# Mutating a minibinder against a phytocyanin domain-containing protein

The target is a phytocyanin domain-containing protein from leotiomyceta.

Target sequence: MLSFSSTMVFTATLLSTLTNAIAIPPSTINPTGVIHRITAGSTTANSGLHFEPENVVALPGDLIEFHFLPKAHSVVQSSFAQPCAPLNTPDAFFSGFNFNTTAGEAPNVFTFMVKDTKPMWFYCSQTNGDHCQRGMSGVINQDFSDNEKTLAKYKEAAKGTVTKQPSVNPAKSQGGEIKPNVPL

Starting binder sequence: MRRYYPTKNKEYKKKAEELIKKYGSVEEAVAELQKKFKKDMEEFEKNRSLRFAYYAVQEEYLEKQKQ

In silico complex, binder last:
């Protein structure tokens, strides 16, 4: 017959199960943060010289993820005032020409985290076909109360420019990471 | 796993339409929500429904611009 003193063994088993208390996901997930996919290139728009979507609202903690269609596109951060020219700051983003593909999406993406709400203007620096001058540009966090700094006005001003590259090395990237293009 | 923004989500589109009616037009809604976001970013960071309704108002604005 089990006595009260033999039940002391059961109290030791109550140390059980603490291994179940820690279920930390393999990745850090911002509960409200999301990934904004932008496709560089198109099968339908503007003879392929297009970012879709080309105008994105994103908040700090979101990721921007550029996916690349044929043929040879880049993404380069610009100022509004100088379309088709790189923003010359140490933290400006540019992807390099690392995503050439002949069909479907390139096997890698270019991604970065949104850190503030300031507008970020960008263009494709591919000169074969004058992609930027022909309207291959976009914006993250356009200020919609500002009627002077709009994507439409950026594209209009871009028509008269000559494309500048962010680096003499066409494969150099900055301000983001190159990661495998994997389904979620 | 990372979560993509669910574009054209019906629930957030409905909430966006409510905000558009509140402010009077899609242009006014976009401008006022951007102003509110800049004043109180923490509210949008904590409230997924509001954050996604804001993105959906942006989608409505951009759709109107294509017409």
């Amino acid at each position: 017959m089990l006595s009260f003193s033999s039940t002391m063994v059961f109290t030791a088993t109550l140390l059980s199960t603490l291994t179940n208390a820690i279920a930390i996901p393999p990745s850090t997930i911002n509960p409200t943060g999301v990934i904004h996919r932008i496709t560089a290139g198109s099968t339908t728009a503007n003879s392929g010289l297009h970012f879709e979507p080309e105008n994105v609202v994103a908040l700090p903690g979101d990721l921007i993820e550029f996916h690349f269609l044929p043929k040879a596109h880049s993404v380069v951060q610009s100022s509004f005032a100088q379309p088709c020219a790189p923003l010359n700051t140490p933290d400006a983003f540019f992807s390099g020409f690392n995503f050439n593909t002949t069909a479907g999406e390139a096997p890698n993406v270019f991604t970065f985290m949104v850190k503030d709400t300031k507008p970020m203007w960008f263009y494709c620096s591919q000169t074969n076909g004058d992609h930027c001058q022909r309207g291959m540009s976009g914006v993250i966090n356009q200020d919609f109360s500002d009627n002077e700094k709009t994507l439409a006005k950026y594209k209009e001003a871009a028509k008269g420019t000559v494309t500048k590259q962010p680096s003499v090395n066409p494969a150099k990237s900055q301000g983001g990471e190159i990661k495998p293009n994997v389904p979620l | 796993m990372r979560r993509y923004y669910p574009t054209k989500n019906k629930e957030y589109k409905k909430k966006a339409e409510e905000l558009i009616k509140k402010y009077g037009s899609v242009e006014e809604a976009v401008a006022e929500l951007q102003k509110k976001f800049k004043k109180d970013m923490e509210e949008f960071e904590k409230n997924r429904s509001l954050r996604f309704a804001y993105y959906a108002v942006q989608e409505e604005y951009l759709e109107k611009q294509k017409q």

Every structure and binding outcome here comes from a computed prediction rather than a measurement.

## Around the target's Thr32, Ile35 and Leu59

Would a candidate with F44K and F52Q be predicted to bind more weakly or more strongly than the starting design, our first reference?

Result: Much more weakly, most likely. In the reference, binder Phe44 grazes target Leu59, and binder Phe52 rests against target Val34. With both rings replaced by polar side chains, the binder cannot be placed reliably. Lost hydrophobic contact is a plausible cause, though neither mutation can be singled out.

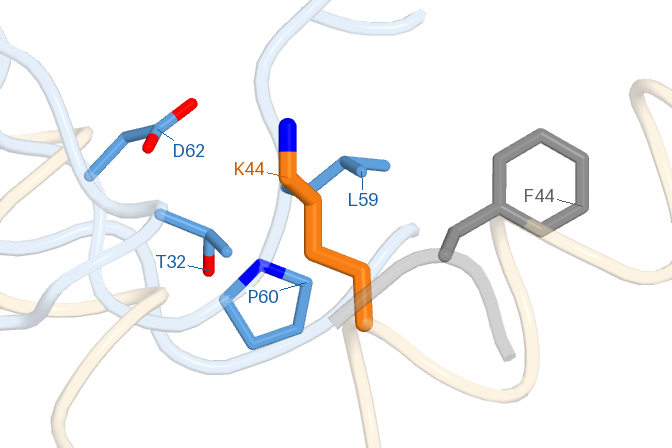
F44K overlaid on the reference pose, with the old side chain gray, the new one orange, and target Thr32, Leu59, Pro60 and Asp62 blue. Throughout, dashed lines are the polar contacts of just the one model drawn; some don't hold up in repeat predictions, and the text doesn't count them.

Is R2L a gain, a loss or neutral for binding?

Result: A predicted loss. Arg2, in the binder's N-terminal loop, lies against Ile35 and Leu63 on the target's strands. Leucine looks a natural partner for both, yet the candidate has no dependable pose. Arginine's reach or charge may matter here.

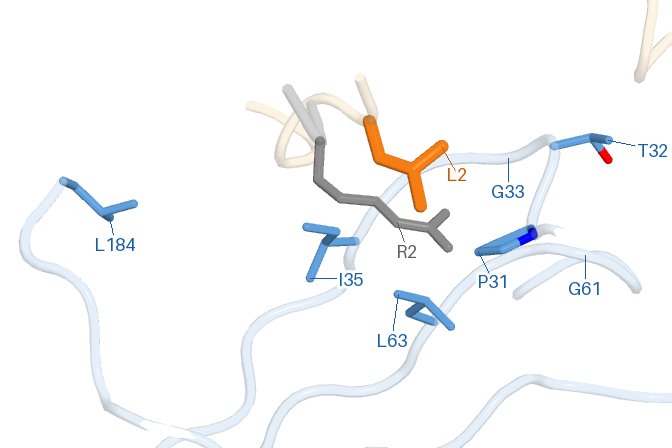
R2L beside target residues including Ile35, Gly61 and Leu63.

How does R51Q stack up against the reference on binding?

Result: Ahead of it in the prediction. Arg51, on binder helix 4, hydrogen-bonds to target Thr32 and touches target Leu59. Glutamine keeps only the Leu59 contact, but binder Phe44 now settles against that leucine too, and binder Arg2 gains a salt bridge to target Glu65. The shorter, neutral side chain may let the binder seat better. This candidate becomes the reference.

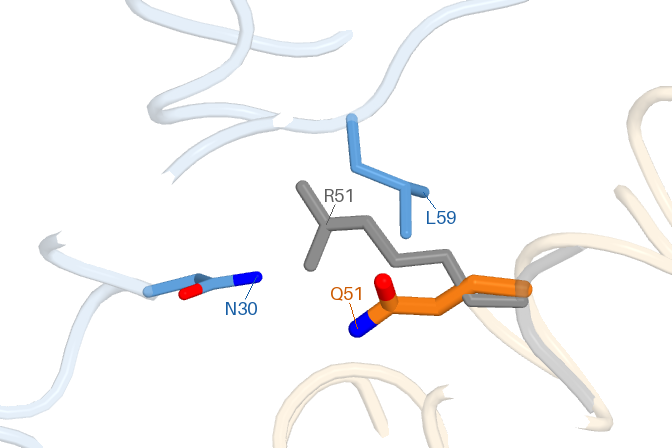
R51Q near target Asn30 and Leu59, with the old binder overlaid on the new pose.

## The target's Phe144 loop and the strand edge

What binding outcome is expected from V30E together with Y61F?

Result: Likely severely impaired. Binder Val30 and Tyr61 both lean on target Phe144, and after the mutations no convincing complex emerges. A carboxylate is a poor partner for a phenyl ring, but removing the tyrosine hydroxyl could also contribute.

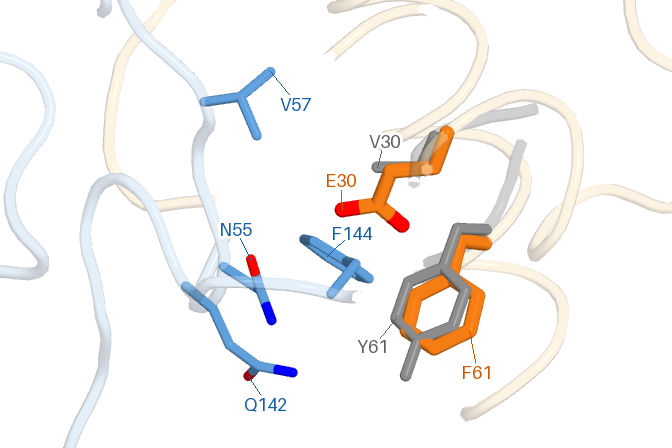
V30E and Y61F overlaid on the reference pose, near target Asn55, Val57, Gln142 and Phe144.

With R3E, is predicted binding tightened or loosened?

Result: Loosened, by the look of it. Binder residue 3 keeps its backbone hydrogen bond to target Ile35, but the pose shifts. Binder Arg2 loses its salt bridge to target Glu65, while binder Ala31 and Gln34 lose contacts with target Phe144 and Gln142, respectively. The reversed charge may be unwelcome on the way to Glu65.

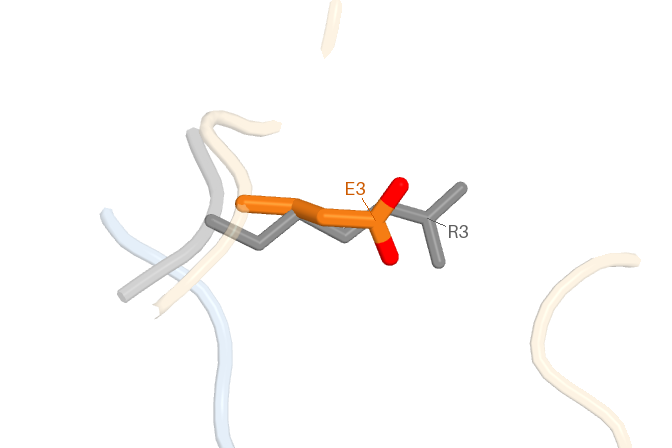
R3E, with no target residue close enough to be drawn.

For binding, is Q34V an improvement or a regression?

Result: A large predicted regression. Gln34, on binder helix 2, hydrogen-bonds to the backbone of target Gln142 and Phe144 and also lies against Phe144. Valine is shorter and has no amide to make those bonds, which probably explains why the binder's position becomes uncertain.

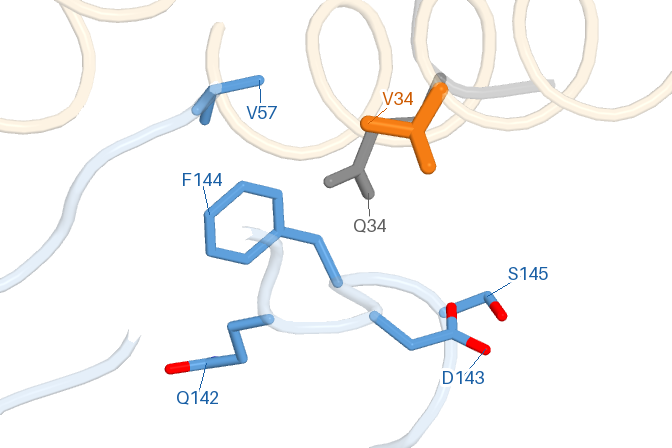
Q34V beside target Gln142, Asp143, Phe144 and Ser145.

## The target's Thr32, Pro60 and Asn55 loops

Would R48Y be expected to bind more weakly or more strongly than the reference?

Result: Far more weakly, most likely. Binder Arg48 donates a hydrogen bond to the backbone of target Thr32. The tyrosine candidate finds no clear placement, perhaps because a rigid ring cannot reproduce arginine's flexible reach to that loop.

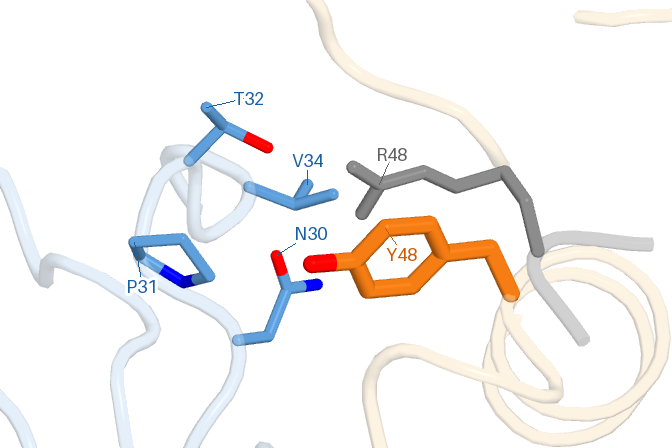
R48Y overlaid on the reference pose, near target Asn30, Pro31, Thr32 and Val34.

Does E45I count as a gain, a loss or neutral for binding?

Result: A computed gain. Glu45, on binder helix 3, has no steady target partner, whereas isoleucine brushes target Pro60. A nonpolar side chain may suit that proline better than a charge does. The contacts explain little, however: the new one is faint, and binder Arg2 loses its salt bridge to target Glu65. E45I joins R51Q in the reference.

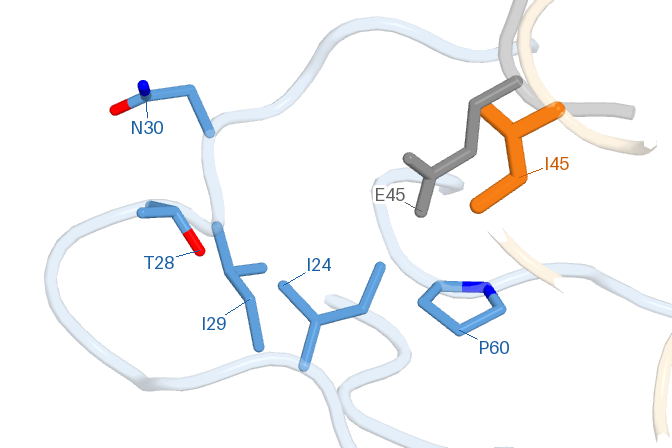
E45I with target residues including Ile29, Asn30 and Pro60.

How does a candidate with F37L and L62N compare with the reference?

Result: Far ahead on predicted binding. Binder Leu37 covers target Leu59 and Thr117, as phenylalanine did. Binder Asn62 keeps leucine's contact with target Asn55 and adds a hydrogen bond to its backbone. Elsewhere, binder Gln58 gains contact with target Val56, and binder Glu63 comes near the like-charged target Glu52. The new hydrogen bond is an appealing explanation, but the smaller residue at 37 may also help. Both mutations enter the reference.

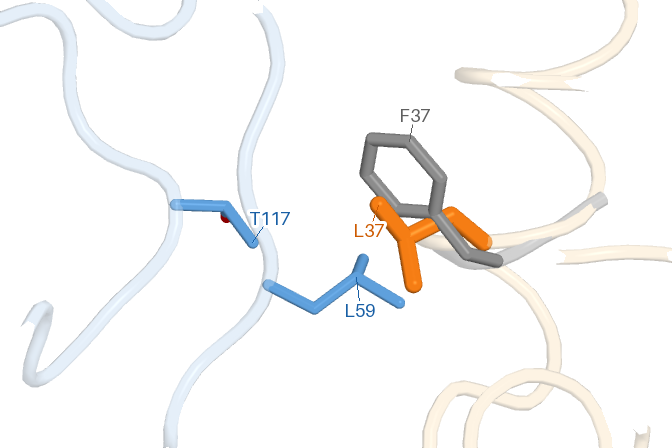
F37L beside target Leu59 and Thr117, with the old binder overlaid on the new pose.

## Binder helix 2 beside target Phe144

What is the expected effect of E27A on binding?

Result: Likely impaired. Glutamate and alanine both only skim target Phe144, yet the pose moves. Binder Arg2 loses target Ile35, Gly61 and Leu63, while binder Arg3 gains packing with target Ile35 and a salt bridge to Glu65, and binder Tyr5 meets target Arg37. The local contacts do not explain this rearrangement.

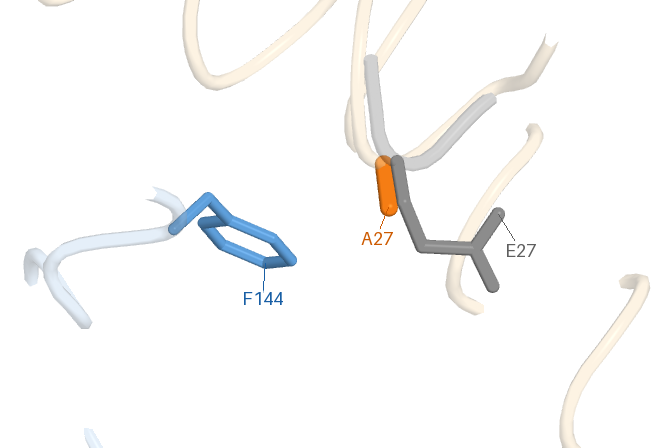
E27A beside target Phe144.

Does V30I tighten or loosen modelled binding?

Result: Seemingly neither. Isoleucine sits against target Phe144 as valine does, suggesting room for another carbon. Binder Gln58 and Asn62 lose packing with target Phe144 and Asn55, respectively, while binder Glu63 is no longer close to target Glu52. These effects may offset each other, and the reference keeps Val30.

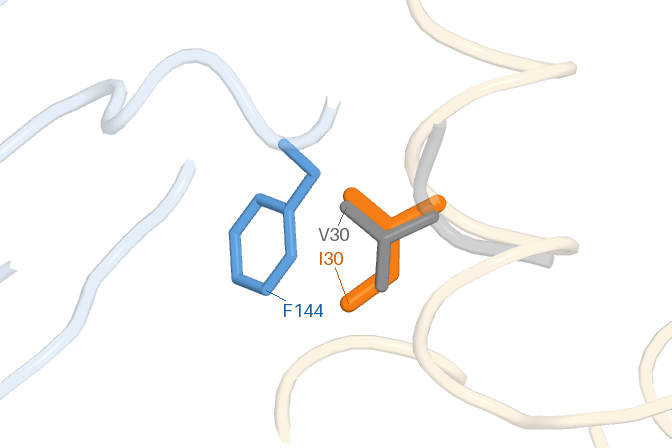
V30I beside target Phe144.

## Binder helices 3 and 4 over target Val57 and Leu59

Is F44Q an improvement or a regression in predicted binding?

Result: A steep regression. Binder Phe44 presses on target Leu59, and with glutamine there is no trustworthy pose. A polar amide is probably a poor substitute for a ring against leucine.

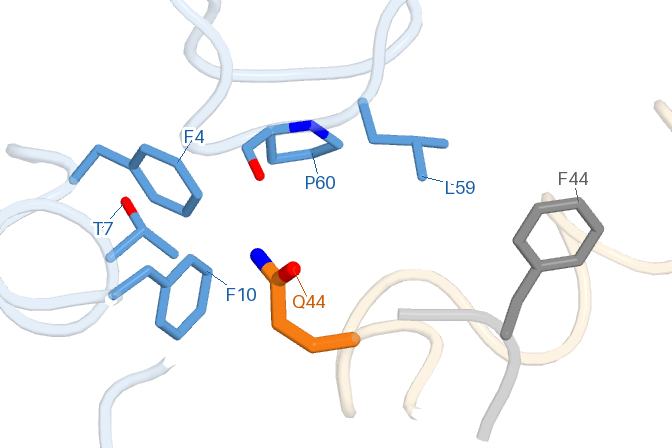
F44Q overlaid on the reference pose, with target residues including Leu59 and Pro60.

Would F44Y be predicted to bind more weakly or more strongly?

Result: Much more weakly, most likely. Tyrosine retains the ring that meets target Leu59, yet this candidate also lacks a reliable placement. Aromaticity alone seems insufficient. Alongside glutamine and the earlier lysine, this suggests that the position tolerates polar groups poorly, though the hydroxyl's bulk may matter too.

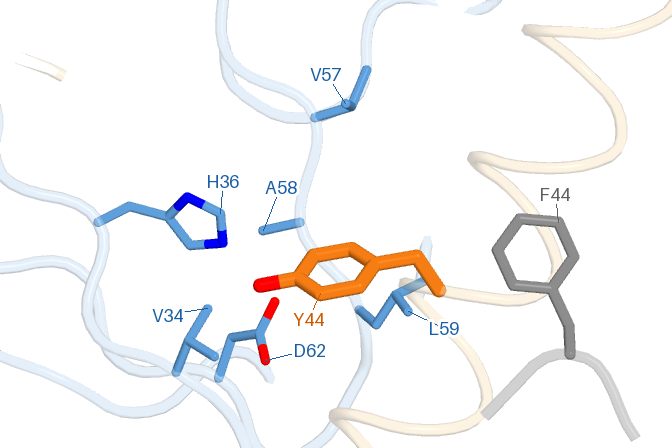
F44Y overlaid on the reference pose, with target residues including Val57, Leu59 and Asp62.

Are Q51I and Y61Q together a gain, a loss or neutral for binding?

Result: A heavy predicted loss. In the reference, binder Gln51 touches target Leu59 and binder Tyr61 meets target Phe144. The candidate yields no well-defined complex. Removing the aromatic pairing could be responsible, as could an awkward fit for the branched isoleucine.

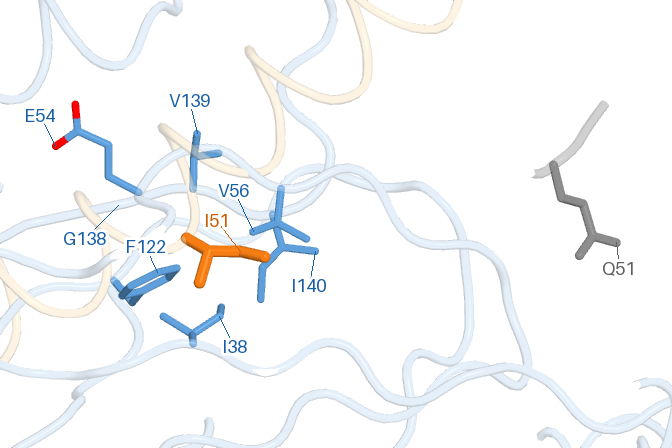
Q51I overlaid on the reference pose, with target residues including Ile38, Glu54 and Val56.

Where does R48G with Y54E stand against the reference?

Result: Far behind on computed binding. Glycine removes the binder side chain that hydrogen-bonds to target Thr32, and it may loosen helix 4. Glutamate puts a charge where binder Tyr54 covered target Val57 and Leu59. Either change could explain why the pose is left unresolved.

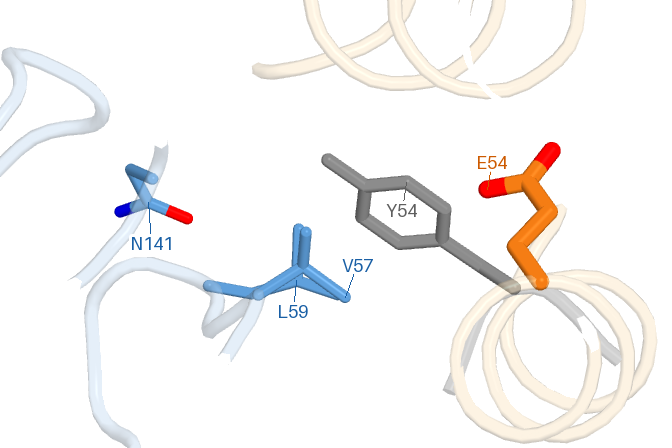
Y54E overlaid on the reference pose, near target Val57, Leu59 and Asn141.

What binding outcome should we expect from Y55H with Y61F?

Result: Likely greatly impaired. Binder Tyr55 nestles among target Val34, His36, Val57 and Leu59 and hydrogen-bonds to Asp62, while binder Tyr61 contacts target Phe144. The candidate has no credible bound arrangement. Histidine may be too small to do both of Tyr55's jobs, but Y61F is never tested alone and could share the blame.

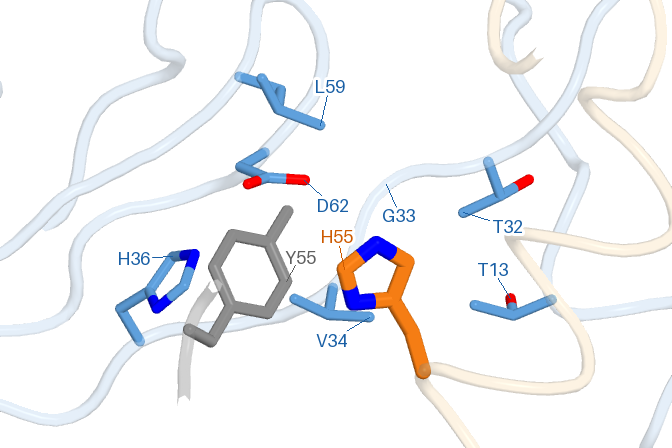
Y55H overlaid on the reference pose, with target residues including Val34, His36, Leu59 and Asp62.

## The whole interface

The best candidate overall carries F37L, E45I, R51Q and L62N. Its interface is confidently modelled, and its predicted binding ranks far above that of the starting design.

Final binder sequence: MRRYYPTKNKEYKKKAEELIKKYGSVEEAVAELQKKLKKDMEEFIKNRSLQFAYYAVQEEYNEKQKQ

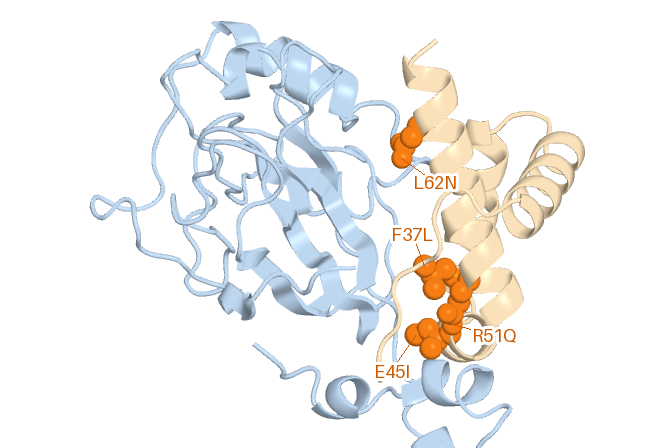
The final complex, with the target pale blue, the binder pale orange and the side chains that differ from the start as orange spheres.

The predictions favor hydrophobic cover over target Val34, Val57, Leu59 and Pro60, supplied by binder Leu37, Met41, Phe44, Phe52, Tyr54 and Tyr55. Single mutations support phenylalanine at 44, isoleucine over glutamate at 45, and glutamine over arginine at 51. Target Phe144 accepts valine or isoleucine at binder position 30, with Tyr61 alongside, although that tyrosine is only ever changed in pairs.

They also favor polar side chains that reach the backbone of target loops: binder Gln34 to Gln142 and Phe144, binder Arg48 to Thr32, and binder Asn62, tested only with Leu37, to Asn55. Along the target's Ile35 strand, the preferred binder pairs backbone to backbone and keeps arginines at 2 and 3.

The changes to avoid, by these predictions, are adding polarity at binder position 44, removing the hydrogen-bond donors at 34 and 48, trimming Glu27 to alanine and, more tentatively, placing charges against the target's nonpolar side chains.